# Designing a minibinder against a peroxiredoxin

A cysteine, the kind of residue peroxiredoxins use to reduce peroxides, lies at one edge of our site. The target is a peroxiredoxin from Bacilli, and the binder is a helical protein of 64 residues.

Target sequence: MHARVSWKEKRRFEAVADSNHVVTIDAKRDAGGEDQGPRPMELLLMGLGGCTGIDVTLILERMRIPYQRVDVVIDAQRAEQIPQKFTQITLTYEIDAPGAPLEKVVRAIKLSQEKYCSASHSISAPLRALLVLNGETHSIE

Starting binder: GLSEKQIKEAAFRAVLRYDPEPTSDEIDQVADIAMTALDGWEYVTEEDVENAADDFMYEIMNIN

Backbone model:
Amino acid sequence: MHARVSWKEKRRFEAVADSNHVVTIDAKRDAGGEDQGPRPMELLLMGLGGCTGIDVTLILERMRIPYQRVDVVIDAQRAEQIPQKFTQITLTYEIDAPGAPLEKVVRAIKLSQEKYCSASHSISAPLRALLVLNGETHSIE
Amino acid sequence: GLSEKQIKEAAFRAVLRYDPEPTSDEIDQVADIAMTALDGWEYVTEEDVENAADDFMYEIMNIN
């Protein structure tokens, strides 16, 4: 896997990888940026959500469990001191899948986090998971 | 028909090609996925289960 992240102007960078899709990265205006794209640390969370979200939807499809919505809502805490790493990340899986067996949805999430999600295994921060299935909150245990 | 043990062993052989430290939860889930893919088949062999499990493992490994 290869990526190039190129400075353009001020604090703005353009990034492209093997899939040939361009992402703009920038800083806040009060930090010398122009707010033209996500912050680097936001991209880590977005990559995490995408990685596990893709896993979960693939597993549900292979179990022939139809779903209407899968959102991965991410809340992260950061250290107060440099290098301000993520100290805890909570992923809330919001899934609308009427009639889906709860145990199968829970297993899909657990399996993604424990085995398949390369992003979650590449991040050192402790991860927590919550499921909201059809509007009801459930434990991922 | 295949026993639950035969199904899990076939799934295990596929999982082991991709994950050197499989867990029982992983094997159970992959076995369930494999048997879901084979639902409606008149005759299912251990090789059919292993191939279906391998298809899923290849897919999940390469999707990201």

Every structure and every verdict on binding here comes from computation, not experiment.

The binder's second and third helices face a surface where the target's nonpolar Leu58, Ile59, Met63 and Leu111 lie among charged residues. Each candidate is made from the baseline, the best design so far, and compared with it.

## 1. F56E

The F56E variant is predicted to lose much of its affinity. The binder's Phe56, in helix 3, rests against the target's Ile59, Arg62 and Tyr116. With glutamate there, the complex cannot be modelled reliably. Putting a charge in this partly nonpolar setting probably costs more than pairing with the arginine could repay.

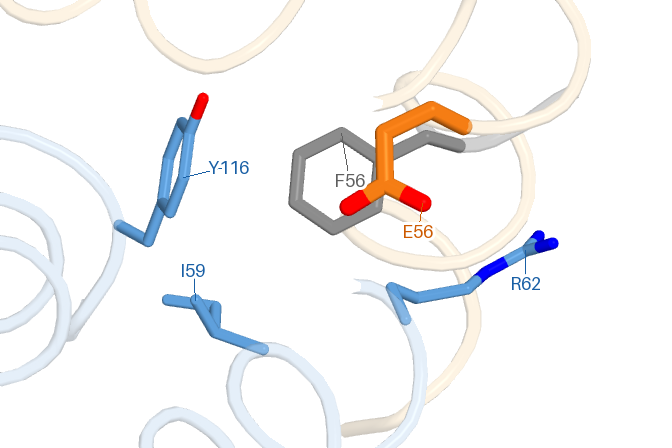
F56E near Ile59, Arg62 and Tyr116, with the old side chain gray, the new one orange and target residues blue. Here and below, any dashes link polar atoms that lie close in one sampled model; the description keeps to bonds found in a majority of the models.

## 2. T36V and N64Q

The model says T36V with N64Q strengthens the interface. In helix 2, valine keeps threonine's contacts with the target's Met63 and Arg64. At the binder's C-terminus, Gln64 still touches the target's Cys51 and hydrogen bonds to its Asp55, but also bonds to the Ser118 side chain and the backbone of Tyr116 and Ser118. Glutamine's extra reach is a plausible cause, though neither substitution is tested alone. Both enter the baseline.

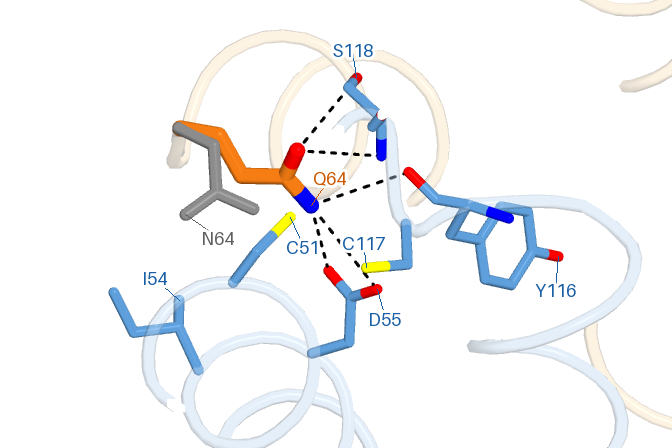
N64Q with the target's Cys51, Asp55, Tyr116 and Ser118.

## 3. I60Y

I'd call I60Y a heavy loser for predicted binding. Ile60, in helix 3, fits against the target's Asp55, Leu58 and Tyr116. Tyrosine keeps only Tyr116, adding a hydrogen bond to its backbone, while the binder's Gln64 loses its bonds to Tyr116 and Ser118. The ring appears too bulky here.

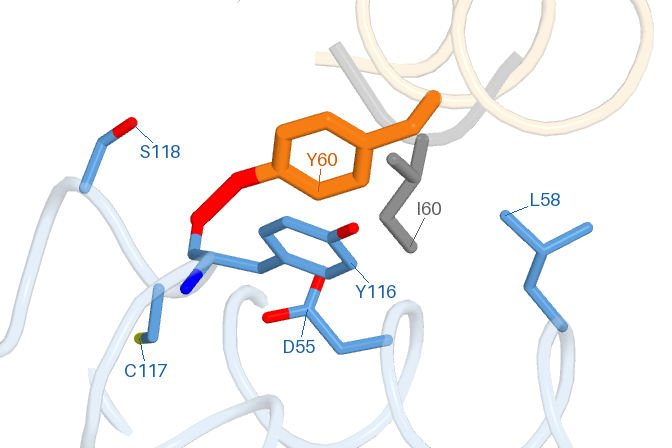
I60Y with the target's Asp55, Leu58, Tyr116 and Ser118.

## 4. D25M and F56Y

In the prediction, the D25M/F56Y variant seems to bind about as strongly as the baseline. Asp25, in helix 2, only grazes the target, whereas methionine lies against its Arg107, Lys110 and Leu111. Tyr56 hydrogen bonds to the target's Tyr116 but leaves its Leu58 and Ile59, and the binder's Glu26 loses its own bond to Tyr116. Gains and losses may cancel, and neither substitution is kept.

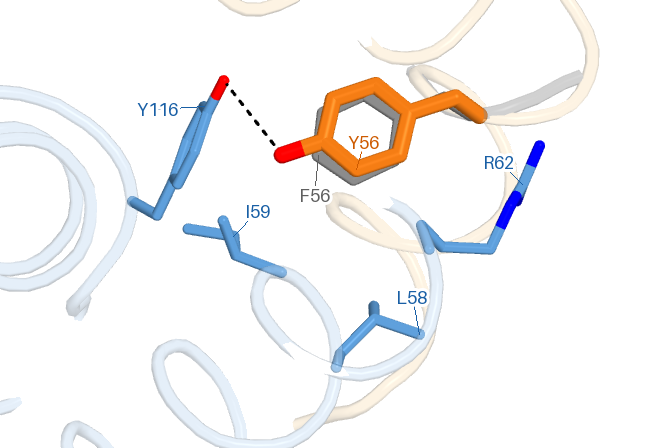
F56Y with the target's Leu58, Ile59, Arg62 and Tyr116.

## 5. V36G

The V36G variant loses affinity in the model. Glycine preserves the backbone hydrogen bond to the target's Arg64, but has no side chain to cover that residue or Met63. Lost packing and glycine's poor helix propensity could both contribute.

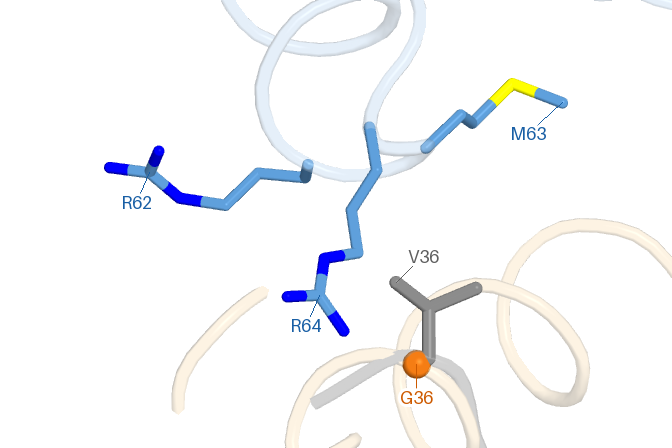
V36G beside the target's Met63 and Arg64.

## 6. V36T and E59G

The model says V36T with E59G weakens the interface. Threonine makes the same contacts as valine. Glycine in helix 3 gives up Glu59's packing against the target's Leu58 and its salt bridge to Arg62, which pairs with the binder's Asp55 instead. The contacts point toward E59G, but the two effects cannot be separated.

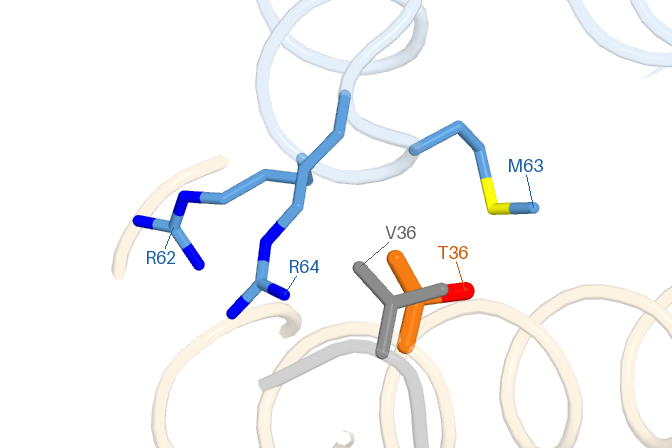
V36T beside the target's Met63 and Arg64.

## 7. I60E

I'd expect I60E to be a major loser for binding. Glutamate still touches the target's Tyr116, but abandons Leu58 and brings a negative charge close to the target's Asp55. Repulsion probably compounds the loss of nonpolar contact.

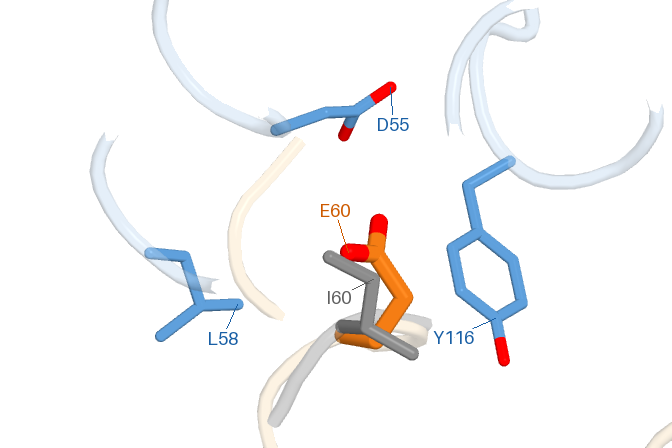
I60E among the target's Asp55, Leu58 and Tyr116.

## 8. D25Y

The D25Y variant seems, by computation, to bind less strongly than the baseline. Tyrosine reaches the target's Arg107, Lys110 and Leu111, as methionine does. However, the binder's Asp32 slips off Met63 and its Phe56 off Leu58, so added contact at the edge may come at the expense of fit elsewhere.

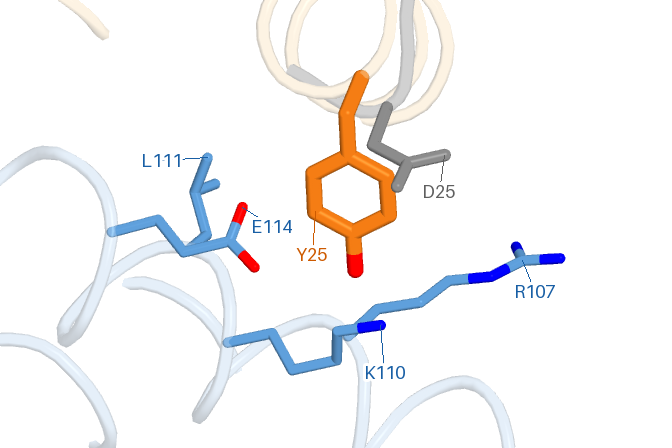
D25Y near the target's Arg107, Lys110 and Leu111.

## 9. I33Q and V36Q

The I33Q/V36Q variant is predicted to lose affinity sharply. In the baseline, Ile33 and Val36 of helix 2 together cover the target's Arg62, Met63 and Arg64. With both replaced, no trustworthy binding arrangement emerges. Polar amides are probably poor partners for the methionine, though either substitution could be responsible.

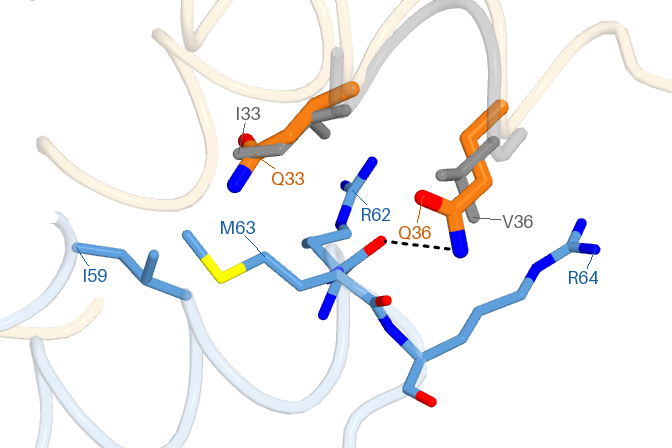
I33Q and V36Q near the target's Arg62, Met63 and Arg64.

## 10. F56Y

The model says F56Y on its own weakens the interface. Again the ring leaves the target's Leu58 and Ile59, and it hydrogen bonds to Tyr116 while the binder's Glu26 stops doing so. Swapping one hydrogen bond for another apparently cannot pay for lost packing. This also suggests that D25M compensates in candidate 4.

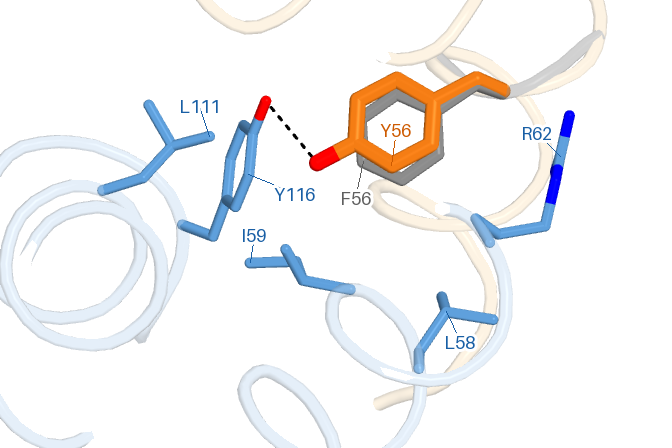
F56Y with the target's Leu58, Ile59, Arg62 and Tyr116.

## 11. P22I and E59D

I'd call P22I with E59D a severe loser in the prediction, which yields no dependable complex. In the baseline, Pro22 only brushes the target's Lys115, but it may stiffen the binder's loop. Aspartate keeps Glu59's charge, yet may be too short to serve both Leu58 and Arg62 on the target. Either explanation is possible.

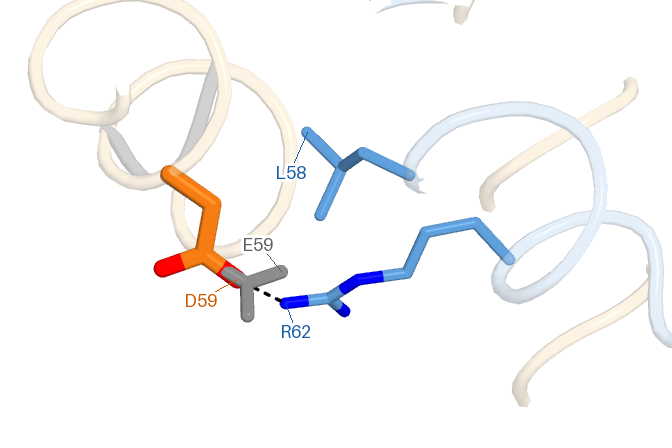
E59D near the target's Leu58 and Arg62.

## 12. E26K

It seems from the model that E26K binds far less strongly than the baseline. Glu26, in helix 2, lies against the target's Lys115 and hydrogen bonds to Tyr116. Lysine turns to the target's Leu111 and forms a salt bridge with Glu114, while the binder's Asp19 and Glu21 both release Lys115. Reversing the charge appears to undo the acidic cluster around that lysine.

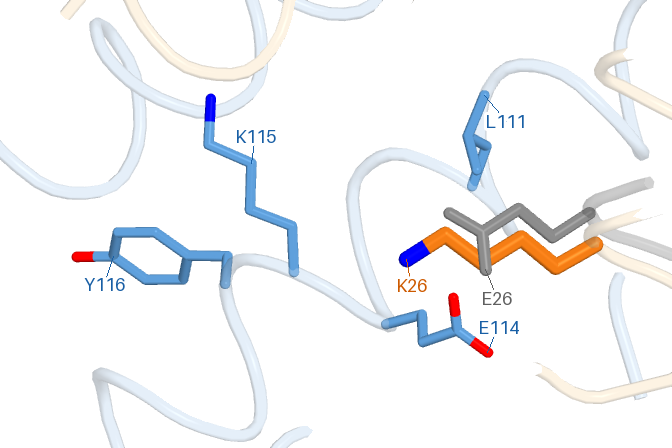
E26K with the target's Leu111, Glu114, Lys115 and Tyr116.

## 13. D25R and F56M

The D25R/F56M variant loses predicted affinity. Arginine forms a salt bridge with the target's Glu114 but sits near its positive Lys110. Methionine keeps Phe56's contact with Arg62 and misses Leu58 and Ile59. That echoes the tyrosine result, although the blame here cannot be divided.

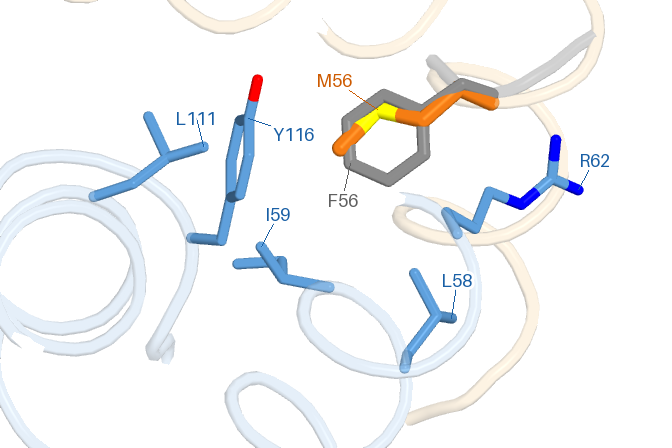
F56M with the target's Leu58, Ile59 and Arg62.

## 14. E59W

The model says E59W weakens the interface. Tryptophan leans on the target's Arg62, but loses glutamate's salt bridge and its contact with Leu58. The binder's Asp55 picks up the arginine, apparently without making good the loss.

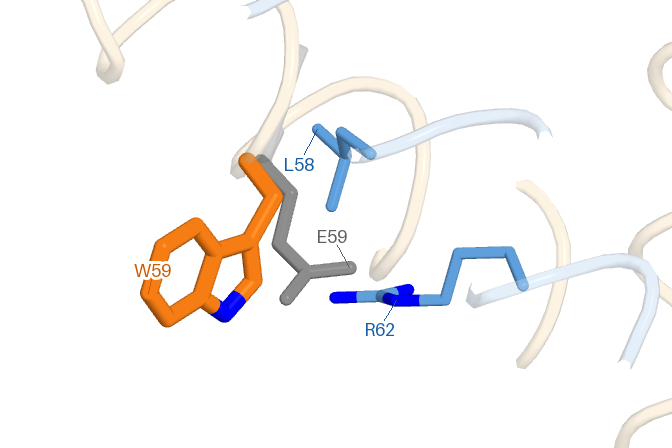
E59W beside the target's Leu58 and Arg62.

## 15. D32Y and E59W

I'd expect D32Y with E59W to be a loser for binding. Tyr32, in helix 2, touches the target's Met63 and Lys104 but cannot make Asp32's salt bridge to Arg107. Trp59 behaves as before. Since E59W is already unfavorable alone, we learn only that D32Y does not rescue it.

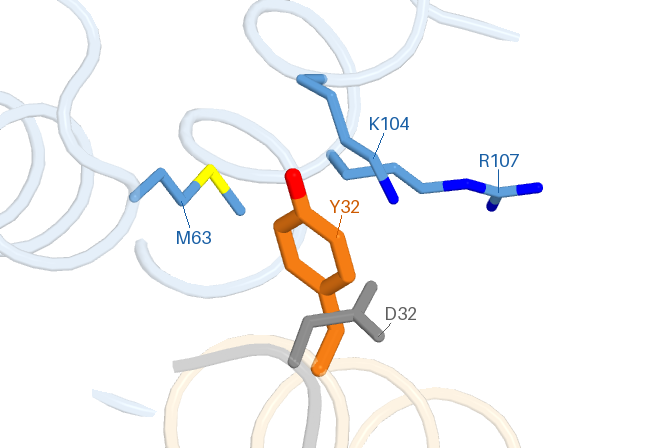
D32Y with the target's Met63, Lys104 and Arg107.

## 16. E59I

The E59I variant seems to bind less strongly than the baseline in the model. Isoleucine keeps contact with the target's Leu58 but loses Arg62, the reverse of tryptophan, and the binder's Asp55 again steps in. Glutamate probably suits this position because its carbon chain meets the leucine while its charge meets the arginine.

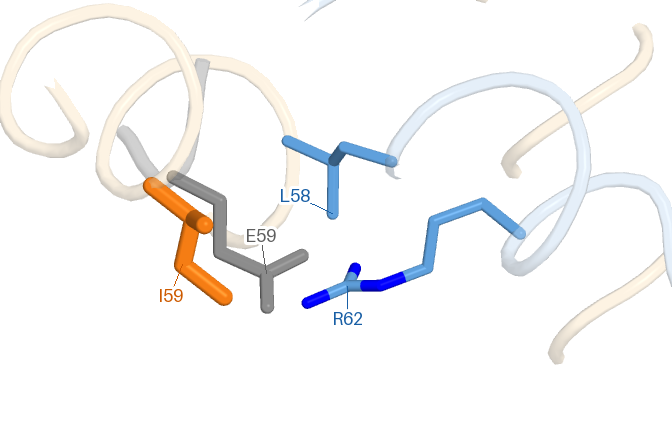
E59I beside the target's Leu58 and Arg62.

## 17. Q29L

The Q29L variant is predicted to gain affinity. Gln29, in helix 2, contacts the target's Arg107 and Leu111. Leucine keeps both and also reaches Ile59 and Met63, although the binder's Asp32 loses touch with Met63. A nonpolar side chain likely fills this hydrophobic patch better than an amide does. Q29L joins the baseline.

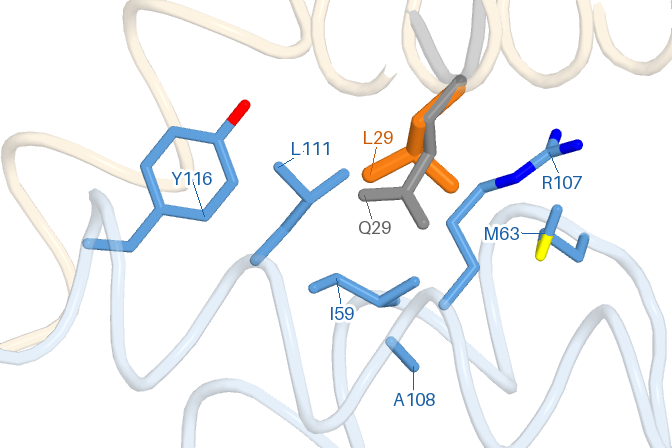
Q29L among the target's Ile59, Met63, Arg107 and Leu111.

## 18. T23S and V36I

The model says T23S with V36I strengthens the interface. Loop position 23 stays at the fringe with either side chain. In the current baseline, Val36 touches only the target's Arg64, and the longer isoleucine recovers Met63 while keeping the backbone hydrogen bond. That is the likelier source of the gain, though it is not isolated. Both substitutions are carried forward.

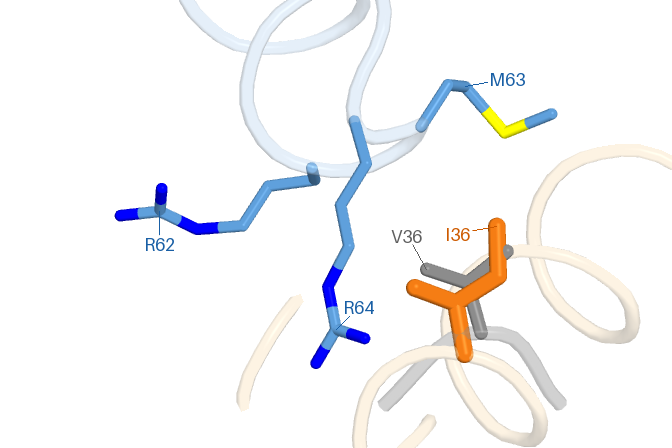
V36I beside the target's Met63 and Arg64.

## 19. I36R and E59K

I'd call I36R with E59K a heavy loser for modelled binding. Arg36 keeps isoleucine's contacts and adds a hydrogen bond to the backbone of the target's Met63, but approaches its Lys104. Lys59 replaces the salt bridge to the target's Arg62 with a like-charge encounter. Repulsion at either position or both probably outweighs the new salt bridges from the binder's Asp32 and Asp55.

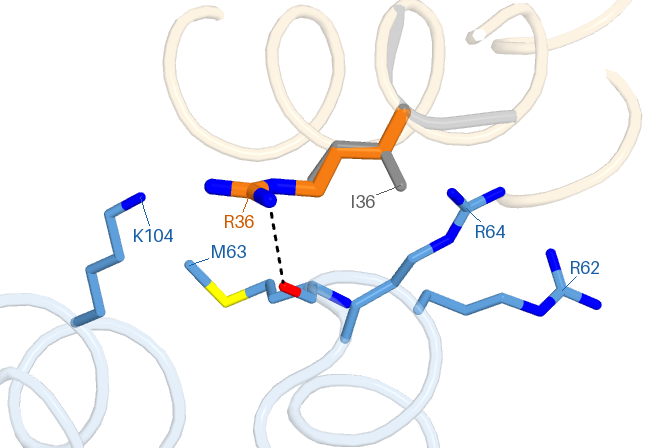
I36R with the target's Met63, Arg64 and Lys104.

## What this target wants

The best design is candidate 18, which differs from the start by T23S, Q29L, T36I and N64Q. Its interface is modelled with confidence, and its predicted binding is far better than the starting binder's.

Final binder: GLSEKQIKEAAFRAVLRYDPEPSSDEIDLVADIAMIALDGWEYVTEEDVENAADDFMYEIMNIQ

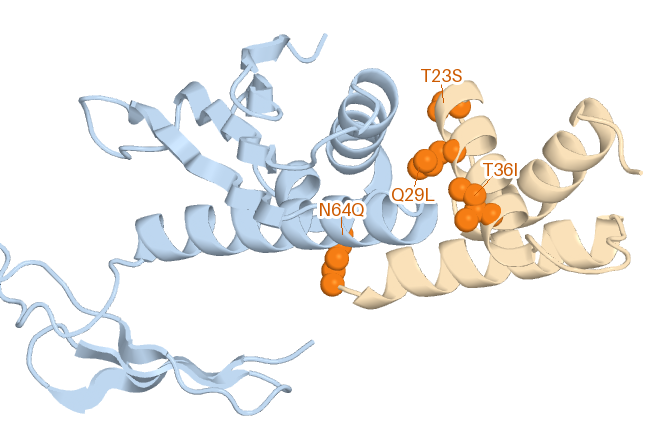
The final complex, with the target pale blue, the binder pale orange and the side chains that differ from the start as orange spheres.

The predictions favor a closely fitted nonpolar center. From the binder's helix 2, Leu29, Ile33 and Ile36 surround the target's Met63. From helix 3, Phe56 covers the target's Ile59 and Arg62, while Ile60 and the untested Ile63 meet its Leu58.

Around that center, they favor acidic side chains: the binder's Glu59 for the target's Arg62, Asp19 for Lys115, and Glu26 for Lys115 and Tyr116. Near the target's Cys51, the binder's terminal Gln64 supplies an amide long enough to hydrogen bond to Asp55, Ser118 and the nearby backbone.

The predictions argue against glutamate or tyrosine at binder positions 56 and 60, glycine at 36, and giving up the glutamates at 26 or 59, especially for a positive charge. A new hydrogen bond or salt bridge seldom appears to pay when it displaces contacts that already fit.